The target is a DUF7689 domain-containing protein from Burkholderiaceae.

Target sequence: MLYTAQQLERIYQGFPNINKIRFQITSPPTPVYNCIAWAATQNDVWWWPSADYYWPEGLPLNDESIANFTAAFATLGYSPCQSGELEEGYEKVVLYSAGGLVKHMARQLKNGGWTSKLGQAFDVSHGTDACLSGNIYGACTHYLRRKSNPANLSGAQPVSGVQPVSSVTH

Starting minibinder sequence: MKLLFKIKFKKYNVYKFESEAGHLLLVIRYKEDQLSLFPKKEDIKTKKDVRKLLKKMYKEIDKQFKLLEKIDKKYDKKKKQ

The predicted pose of the binder on its target:
């Protein structure tokens, strides 16, 4: 499968701050997981605070607040931090939000760039978190970090969880 | 992404990667543009396999880069405004 110039143009129109030199499509399209799961280093389940998808036990459903997503990622060892700057010994995720509601997440790469999933489409690498800010995802408003762990950094993927039906974030 | 190897094919630099999710992908670069190609994994083991695939797809790849050049000119004009 070869991605086309027309597909790239649609991405650039939706995300006008993309630096094309630092942007790469890194997977085939798949409905199996979303951006939240991908930020959690999973590729076999949708994460969303709804009864149809995975959400950590005991956390509120139908609650798309910063606090709920922060609590979900706390179960993975994340805690709030002040910026997306690369910190040795840590790995980070960013919450994109508008009006206090989470719209997207990205995960930091070892080189200080970022990776995320564009809805039901594909994984991407993008040089900055801010390049995907805009009308679709809102702004990069909150950062979480955890200490680096070889198991977390290896890209190991648990083969478990709920089969996603669909939940499109646009 | 883990780089497995690199080749040059005509004017293109071509990189074979393994993604974090375990996908094998070819990144084809020319100037400041790049295309992602996801071949069937059994089709691509060696540099020779990559050259055979790219030779077969060359007209389509070249067409896509020509279209990207047009898109780049449009995008650069909007940035100046």
């Amino acid at each position: 499968m070869l991605y086309t110039a027309q597909q790239l143009e649609r991405i650039y129109q939706g995300f006008p701050n993309i630096n094309k030199i630092r942007f790469q499509i890194t997977s085939p399209p798949t409905p199996v997981y979303n951006c939240i799961a991908w930020a959690a280093t999973q590729n076999d389940v949708w994460w969303w605070p709804s009864a149809d998808y995975y959400w950590p036990e005991g956390l509120p459903l139908n609650d798309e607040s910063i606090a709920n997503f922060t609590a979900a990622f706390a179960t993975l060892g994340y805690s709030p931090c002040q910026s997306g700057e690369l910190e040795e010994g840590y790995e980070k995720v960013v919450l994109y939000s508008a009006g206090g509601l989470v719209k997207h997440m990205a995960r930091q790469l070892k080189n200080g760039g970022w990776t995320s999933k564009l809805g039901q489409a594909f994984d991407v690498s993008h040089g900055t978190d801010a390049c995907l800010s805009g009308n679709i995802y809102g702004a990069c408003t909150h950062y979480l970090r955890r200490k680096s762990n070889p198991a977390n950094l290896s890209g190991a993927q648990p083969v478990s969880g709920v089969q996603p039906v669909s939940s499109v974030t646009h | 992404m883990k780089l497995l190897f690199k080749i040059k094919f005509k004017k293109y630099n071509v990189y074979k990667f393994e993604s974090e999710a375990g996908h094998l992908l070819l990144v084809i670069r020319y100037k400041e543009d790049q295309l992602s190609l996801f071949p069937k994994k059994e089709d691509i083991k060696t540099k020779k396999d990559v050259r055979k695939l790219l030779k077969k797809m060359y007209k389509e790849i070249d067409k896509q880069f020509k279209l990207l050049e047009k898109i780049d000119k449009k995008y650069d004009k909007k940035k100046k405004q």

Every structure and change in binding described here is a prediction, not a measurement.

## Candidate 1: p.Leu37Lys

Leu37, on the binder's fourth strand, rests against the target's Leu2. Swapping it for lysine makes for a far worse predicted binder, so the starting design remains the baseline. The mutant cannot be placed on the target with confidence, leaving its contacts unknown. A charged side chain is probably a poor partner for the greasy Leu2.

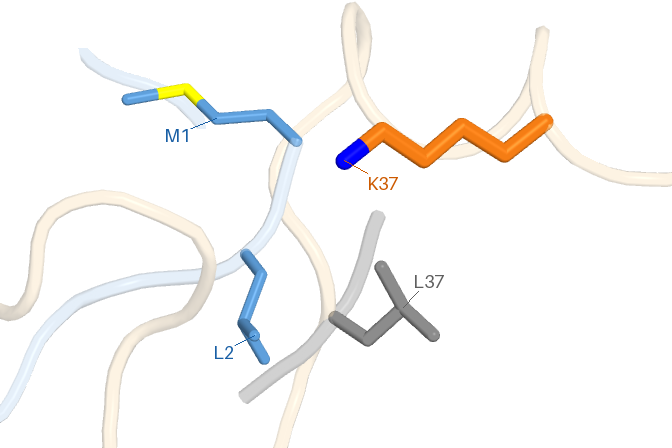
p.Leu37Lys laid onto the earlier design's pose near target Met1 and Leu2, with the old side chain gray, the new one orange and target residues blue. Only one of the repeated predictions is pictured each time, with dashes for its possible hydrogen bonds; some don't hold up in repeat predictions, and the text doesn't count them.

## Candidate 2: p.Tyr75Arg

Tyr75, on the binder's helix, only grazes the target's Pro16. Following p.Tyr75Arg, the binder is predicted to bind more strongly, and this becomes the baseline.

The local contacts don't explain the gain, since Arg75 lands near another positive charge, target Lys20. Elsewhere, binder Asp33 gains a salt bridge to that lysine. This may outweigh the contacts lost by binder Ala21, Gln34 and Lys74, with target Trp38, Gln24 and Glu9 respectively.

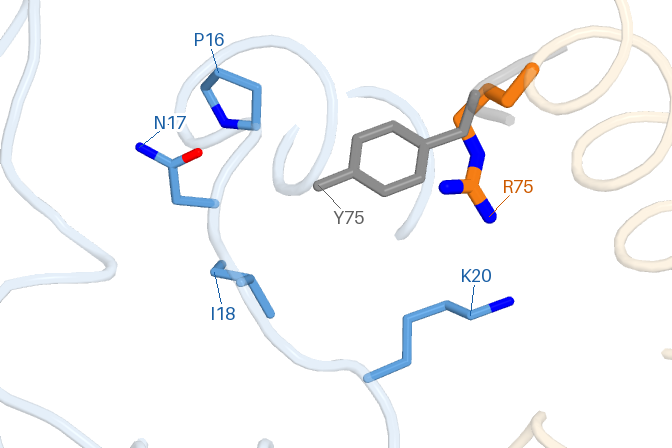
p.Tyr75Arg beside target Pro16, Asn17, Ile18 and Lys20.

## Candidate 3: p.Leu4Tyr + p.Gln34Asn

Leu4, on the binder's first strand, has no lasting contact with the target. Gln34, on the fourth, hydrogen-bonds to the backbone of target Lys20 and Phe23. With both mutations, predicted binding rises, and the pair is carried forward.

Asn34 makes the same bonds with a shorter side chain, and Tyr4 stays out of the interface. Binder Ser19 now packs against target Thr26 and bonds to its backbone, while binder Glu20 meets target Leu109. Asparagine may have less flexibility to lose on binding, but neither mutation can claim the gain alone.

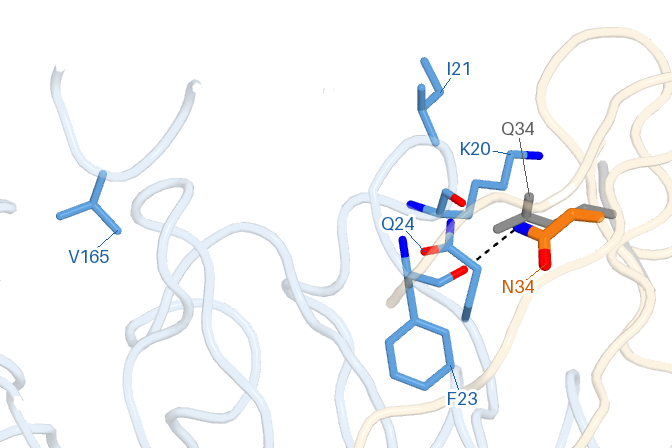
p.Gln34Asn with target Lys20, Ile21, Phe23 and Gln24.

## Candidate 4: p.Phe38Ala

Phe38, in the loop after the binder's fourth strand, nestles among target Tyr3, Ile25, Thr26, Ser27 and Pro28, and shares a backbone hydrogen bond with target Met1. Relative to the baseline, p.Phe38Ala is predicted to be highly detrimental to binding, and it is dropped.

Ala38 keeps the backbone bond but packs only against Tyr3, which binder Ser36 now touches too. A methyl group apparently cannot cover the surface that the ring did.

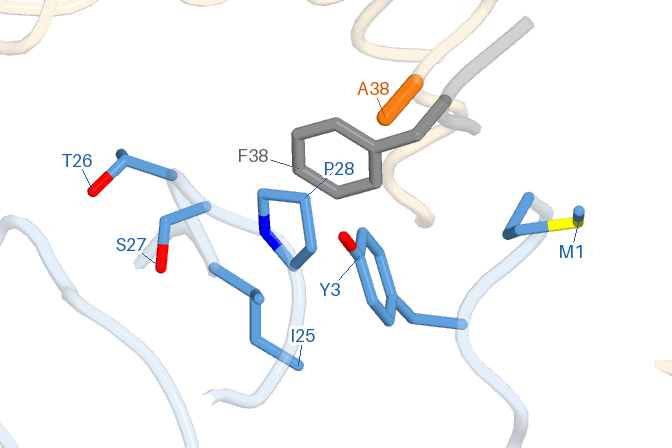
p.Phe38Ala among target Met1, Tyr3 and Ile25 through Pro28.

## Candidate 5: p.Leu25Glu + p.Asp72His

Leu25, on the binder's third strand, lies against target Thr26, while Asp72 on the helix forms a salt bridge with target Lys20. Together, the mutations greatly weaken the modelled association, and the baseline stands.

No reliable arrangement of the complex emerges. Putting a charge at a packing site and removing a lysine's acidic partner could each be costly, but their effects can't be separated.

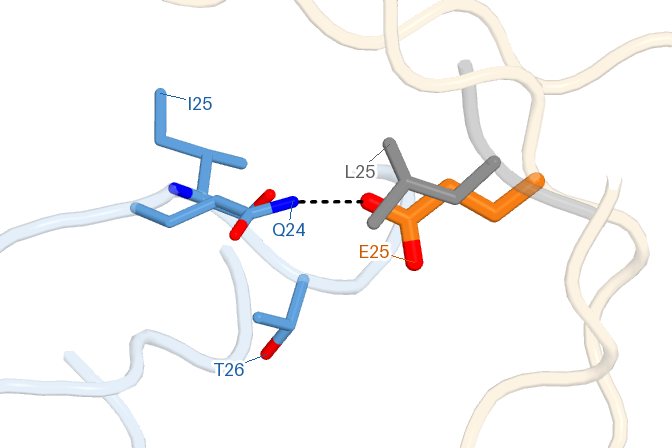
p.Leu25Glu near target Gln24, Ile25 and Thr26.

## Candidate 6: p.Phe9Tyr + p.Asn34Gln

Phe9, on the binder's first strand, makes no consistent target contact, while binder Asn34 bonds to the backbone of target Lys20 and Phe23. The expectation is that this pair weakens binding, so it is not kept.

Tyr9 also stays clear of the target. Gln34 keeps the Phe23 bond and leans on target Gln24 but misses Lys20, and binder Glu20 leaves target Leu109. This hints at a preference for asparagine, though the missing bond may not be the whole reason, because glutamine does make it in candidate 2.

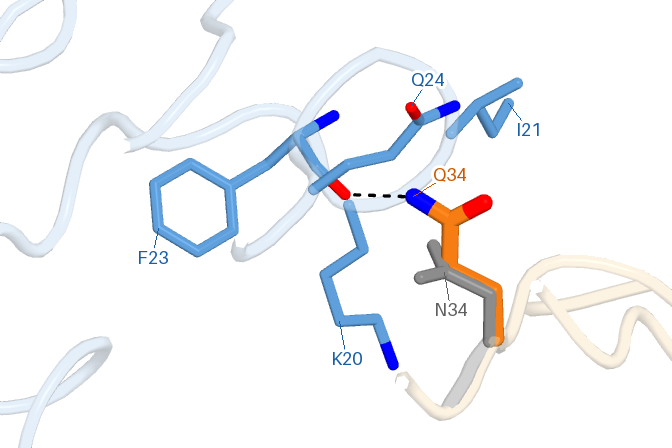
p.Asn34Gln alongside target Lys20, Ile21, Phe23 and Gln24.

## Candidate 7: p.Leu25Phe + p.Leu37Phe

The binder's Leu25 and Leu37 touch target Thr26 and Leu2, respectively. Turning both into phenylalanine makes for a better predicted binder, which becomes the baseline.

Phe25 stays on Thr26, and Phe37 reaches target Met1 as well as Leu2. The larger rings plausibly bury more surface while keeping both sites nonpolar, although either could account for most of the gain.

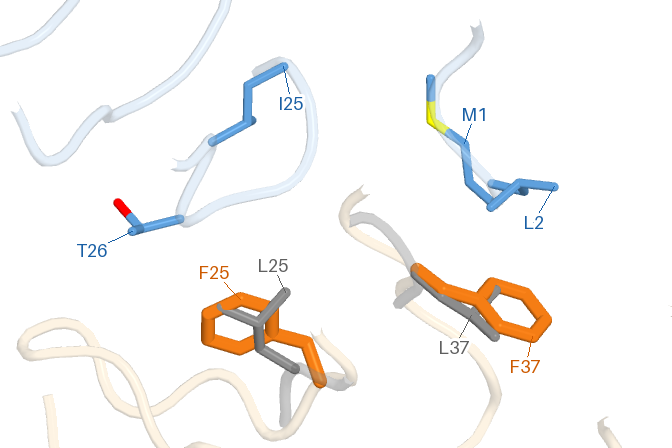
p.Leu25Phe + p.Leu37Phe with target Met1, Leu2, Ile25 and Thr26.

## Candidate 8: p.Ala21Met + p.Leu67Val

In this baseline, Ala21 in a binder loop touches target Trp38, and Leu67 on the helix touches target Ala5. Following these mutations, the binder is expected to bind more weakly, and neither is retained.

Met21 extends across target Tyr33, Trp38 and Asn43, and Val67 still meets Ala5, so the contacts offer no clear explanation. One possibility is that valine, which branches close to the backbone, suits the helix less well than leucine.

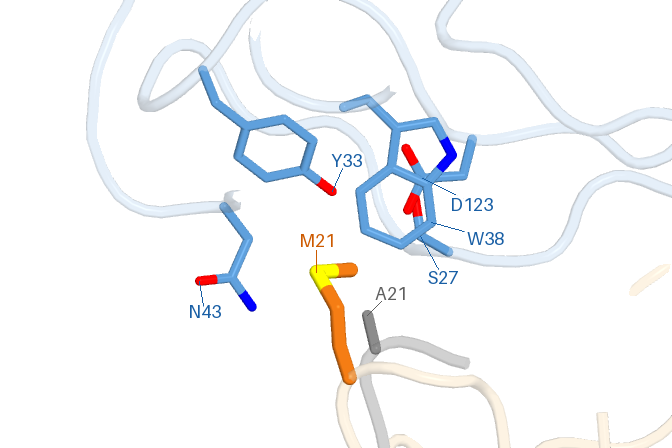
p.Ala21Met near target Tyr33, Trp38 and Asn43.

## Candidate 9: p.Phe25Leu + p.Asn34His

Binder Phe25 covers target Thr26, and binder Asn34 holds the backbone of target Lys20 and Phe23. Given these mutations, computed binding drops sharply, and the baseline is unchanged.

Leu25 still touches Thr26. His34 bonds to the backbone of target Phe23 and Ile25 and packs against Phe23 and Gln24, while binder Arg29 picks up hydrogen bonds to target Lys20, Phe23 and Gln24. Extra contacts need not mean a better fit. The cost may lie in losing the ring at position 25, accommodating one at 34, or both.

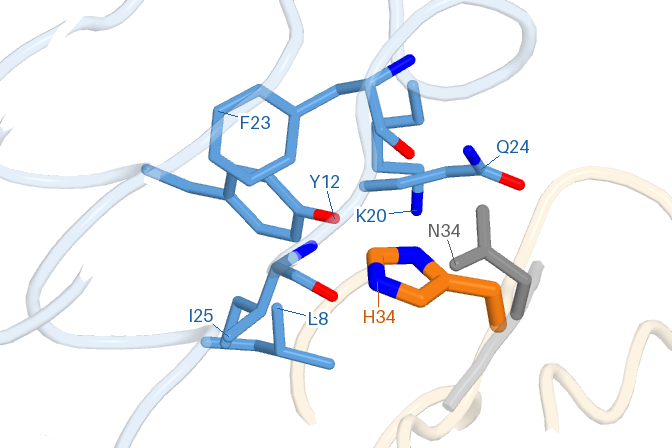
p.Asn34His among target Lys20, Phe23, Gln24 and Ile25.

## Candidate 10: p.Ile28Val + p.Leu68Val

Ile28, on the binder's third strand, just brushes target Leu2. Leu68, on the helix, sits against target Ala5 and Leu8. Shortening both is predicted to be very harmful to binding, and the pair is set aside.

Val28 has no stable target contact, and Val68 keeps Ala5 but loses Leu8. Binder Phe38 gains contact with target Ile25, and binder Arg75 forms a salt bridge with target Glu9, yet these don't compensate. Thinner hydrophobic packing is a likely cause, with each mutation's share unknown.

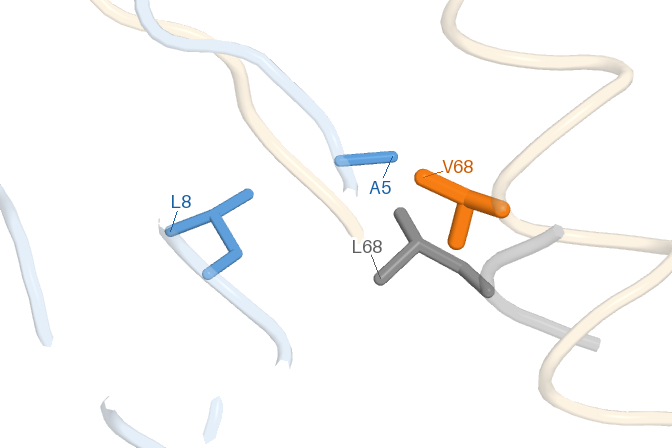
p.Leu68Val beside target Ala5 and Leu8.

## Candidate 11: p.Phe38Asn

The baseline's Phe38 lies against target Tyr3, Thr26, Ser27 and Pro28. Replacing it with asparagine severely weakens the predicted association, so phenylalanine stays.

The backbone bond to target Met1 survives, but the packing shrinks to Pro28 alone. A small polar side chain seems no more able than alanine to stand in for the ring.

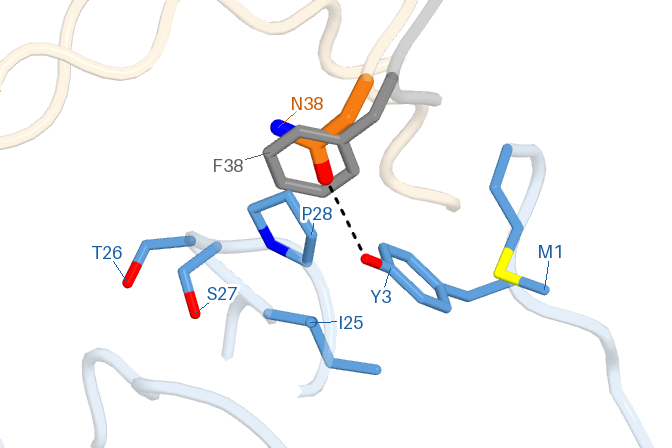
p.Phe38Asn with target Met1, Tyr3 and Ile25 through Pro28.

## Candidate 12: p.Ala21Met

Binder Ala21, the loop residue touching target Trp38, now changes on its own. The prediction is that p.Ala21Met leaves binding about unchanged, and the baseline keeps alanine.

Met21 again adds target Tyr33 and Asn43 to its neighbors, while binder His23 loses touch with target Ser27. Since methionine alone is roughly neutral, the loss in candidate 8 probably comes from p.Leu67Val, by itself or in combination.

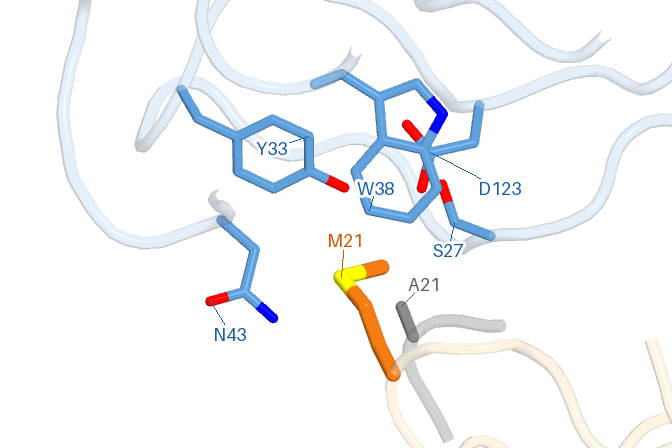
p.Ala21Met beside target Ser27, Tyr33, Trp38 and Asn43.

## Candidate 13: p.Asn34Gln + p.Phe37Leu

Binder Asn34 bonds to the backbone of target Lys20 and Phe23, and binder Phe37 spans target Met1 and Leu2. Returning both to their starting residues makes for a worse predicted binder, so the baseline holds.

Gln34 bonds only to Phe23, and Leu37 reaches only Leu2. Either loss could matter, and both echo the earlier hints in favor of a short amide at 34 and a ring at 37.

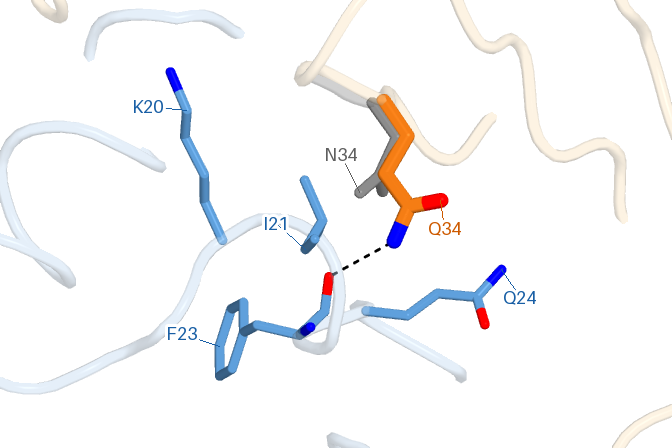
p.Asn34Gln near target Lys20, Ile21, Phe23 and Gln24.

## Candidate 14: p.Arg29Asn + p.Phe38Val

Arg29, on the binder's third strand, skims target Ile21 and Gln24, while binder Phe38 occupies the patch formed by target Tyr3 and Thr26 through Pro28. Following these mutations, the binder is modelled to bind far more weakly, and both are discarded.

Asn29 only grazes Ile21. Val38 keeps its backbone bond to target Met1 and most packing partners, but loses Thr26. The binder also shifts: its Glu32 leaves target Ile21, and its Asn34 trades the bond to target Phe23 for one to the Ile21 backbone. Losing the ring is the likelier cause, given the other changes at 38, though p.Arg29Asn may contribute.

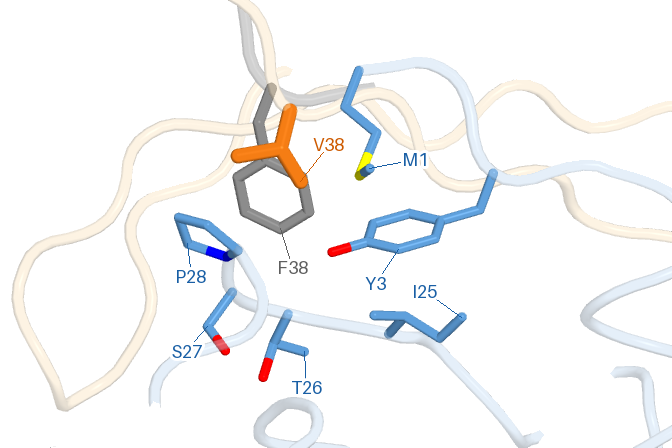
p.Phe38Val among target Met1, Tyr3 and Ile25 through Pro28.

## Candidate 15: p.Ile28Phe + p.Ser36Trp

Binder Ile28 lightly touches target Leu2. Ser36, on the binder's fourth strand, pairs backbone to backbone with target Tyr3, and both packs against target Ile25 and bonds to its backbone. The expectation is that these mutations weaken binding, and they are not adopted.

Phe28 now presses on Leu2. Trp36 keeps the Tyr3 pairing and contacts target Leu8, Phe23, Gln24 and Ile25, bonding to Gln24 instead of Ile25. Meanwhile, binder Glu20, Glu32 and Asn34 lose contacts with target Trp38, Ile21 and Phe23, respectively. The added bulk may unsettle the surrounding interface, even though binder Phe38 gains contact with Ile25.

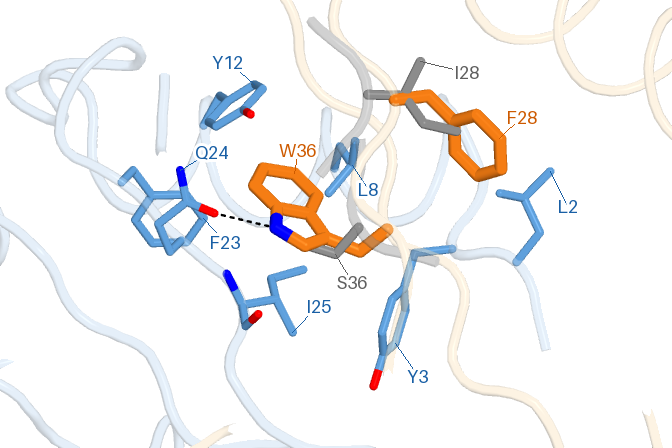
p.Ile28Phe + p.Ser36Trp with target Leu2, Tyr3, Leu8 and Phe23 through Ile25.

## What this target wants

The best design is candidate 7, which carries p.Leu4Tyr + p.Leu25Phe + p.Gln34Asn + p.Leu37Phe + p.Tyr75Arg. It is predicted to bind far better than the starting design, with a confidently modelled interface.

Final sequence: MKLYFKIKFKKYNVYKFESEAGHLFLVIRYKEDNLSFFPKKEDIKTKKDVRKLLKKMYKEIDKQFKLLEKIDKKRDKKKKQ

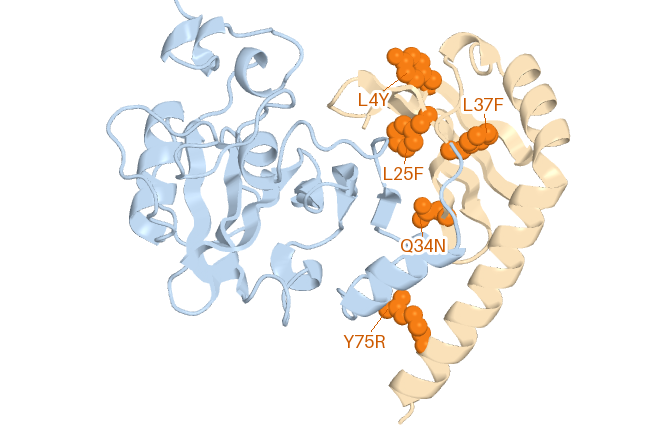
The whole final complex, with the target pale blue, the binder pale orange and side chains that differ from the start as orange spheres.

The predictions favor an interface built around the binder's fourth strand and the loop after it. The clearest preference is for phenylalanine at 38, lying against target Tyr3 and Thr26 through Pro28. Binder position 37 calls for a hydrophobic side chain over target Met1 and Leu2. On the evidence of paired mutations, phenylalanine suits both 37 and 25, while the compact, polar Asn34 and Ser36 suit the target's available backbone groups.

On the binder's helix, the predictions favor keeping leucines at 67 and 68 by target Ala5 and Leu8. Arginine is preferred to tyrosine at 75, where it ends up against target Tyr12. The best design also places acidic residues by the target's positive charges: Asp33 and Asp72 by target Lys20, and Glu20 by target Arg107.

The changes to avoid are shrinking binder Phe38, putting lysine at 37 and, less certainly, charging 25 or trimming the helix leucines to valine. Extra bulk deserves caution too: larger residues at 21, 34 and 36 touch more of the target, yet none of those candidates improves predicted binding.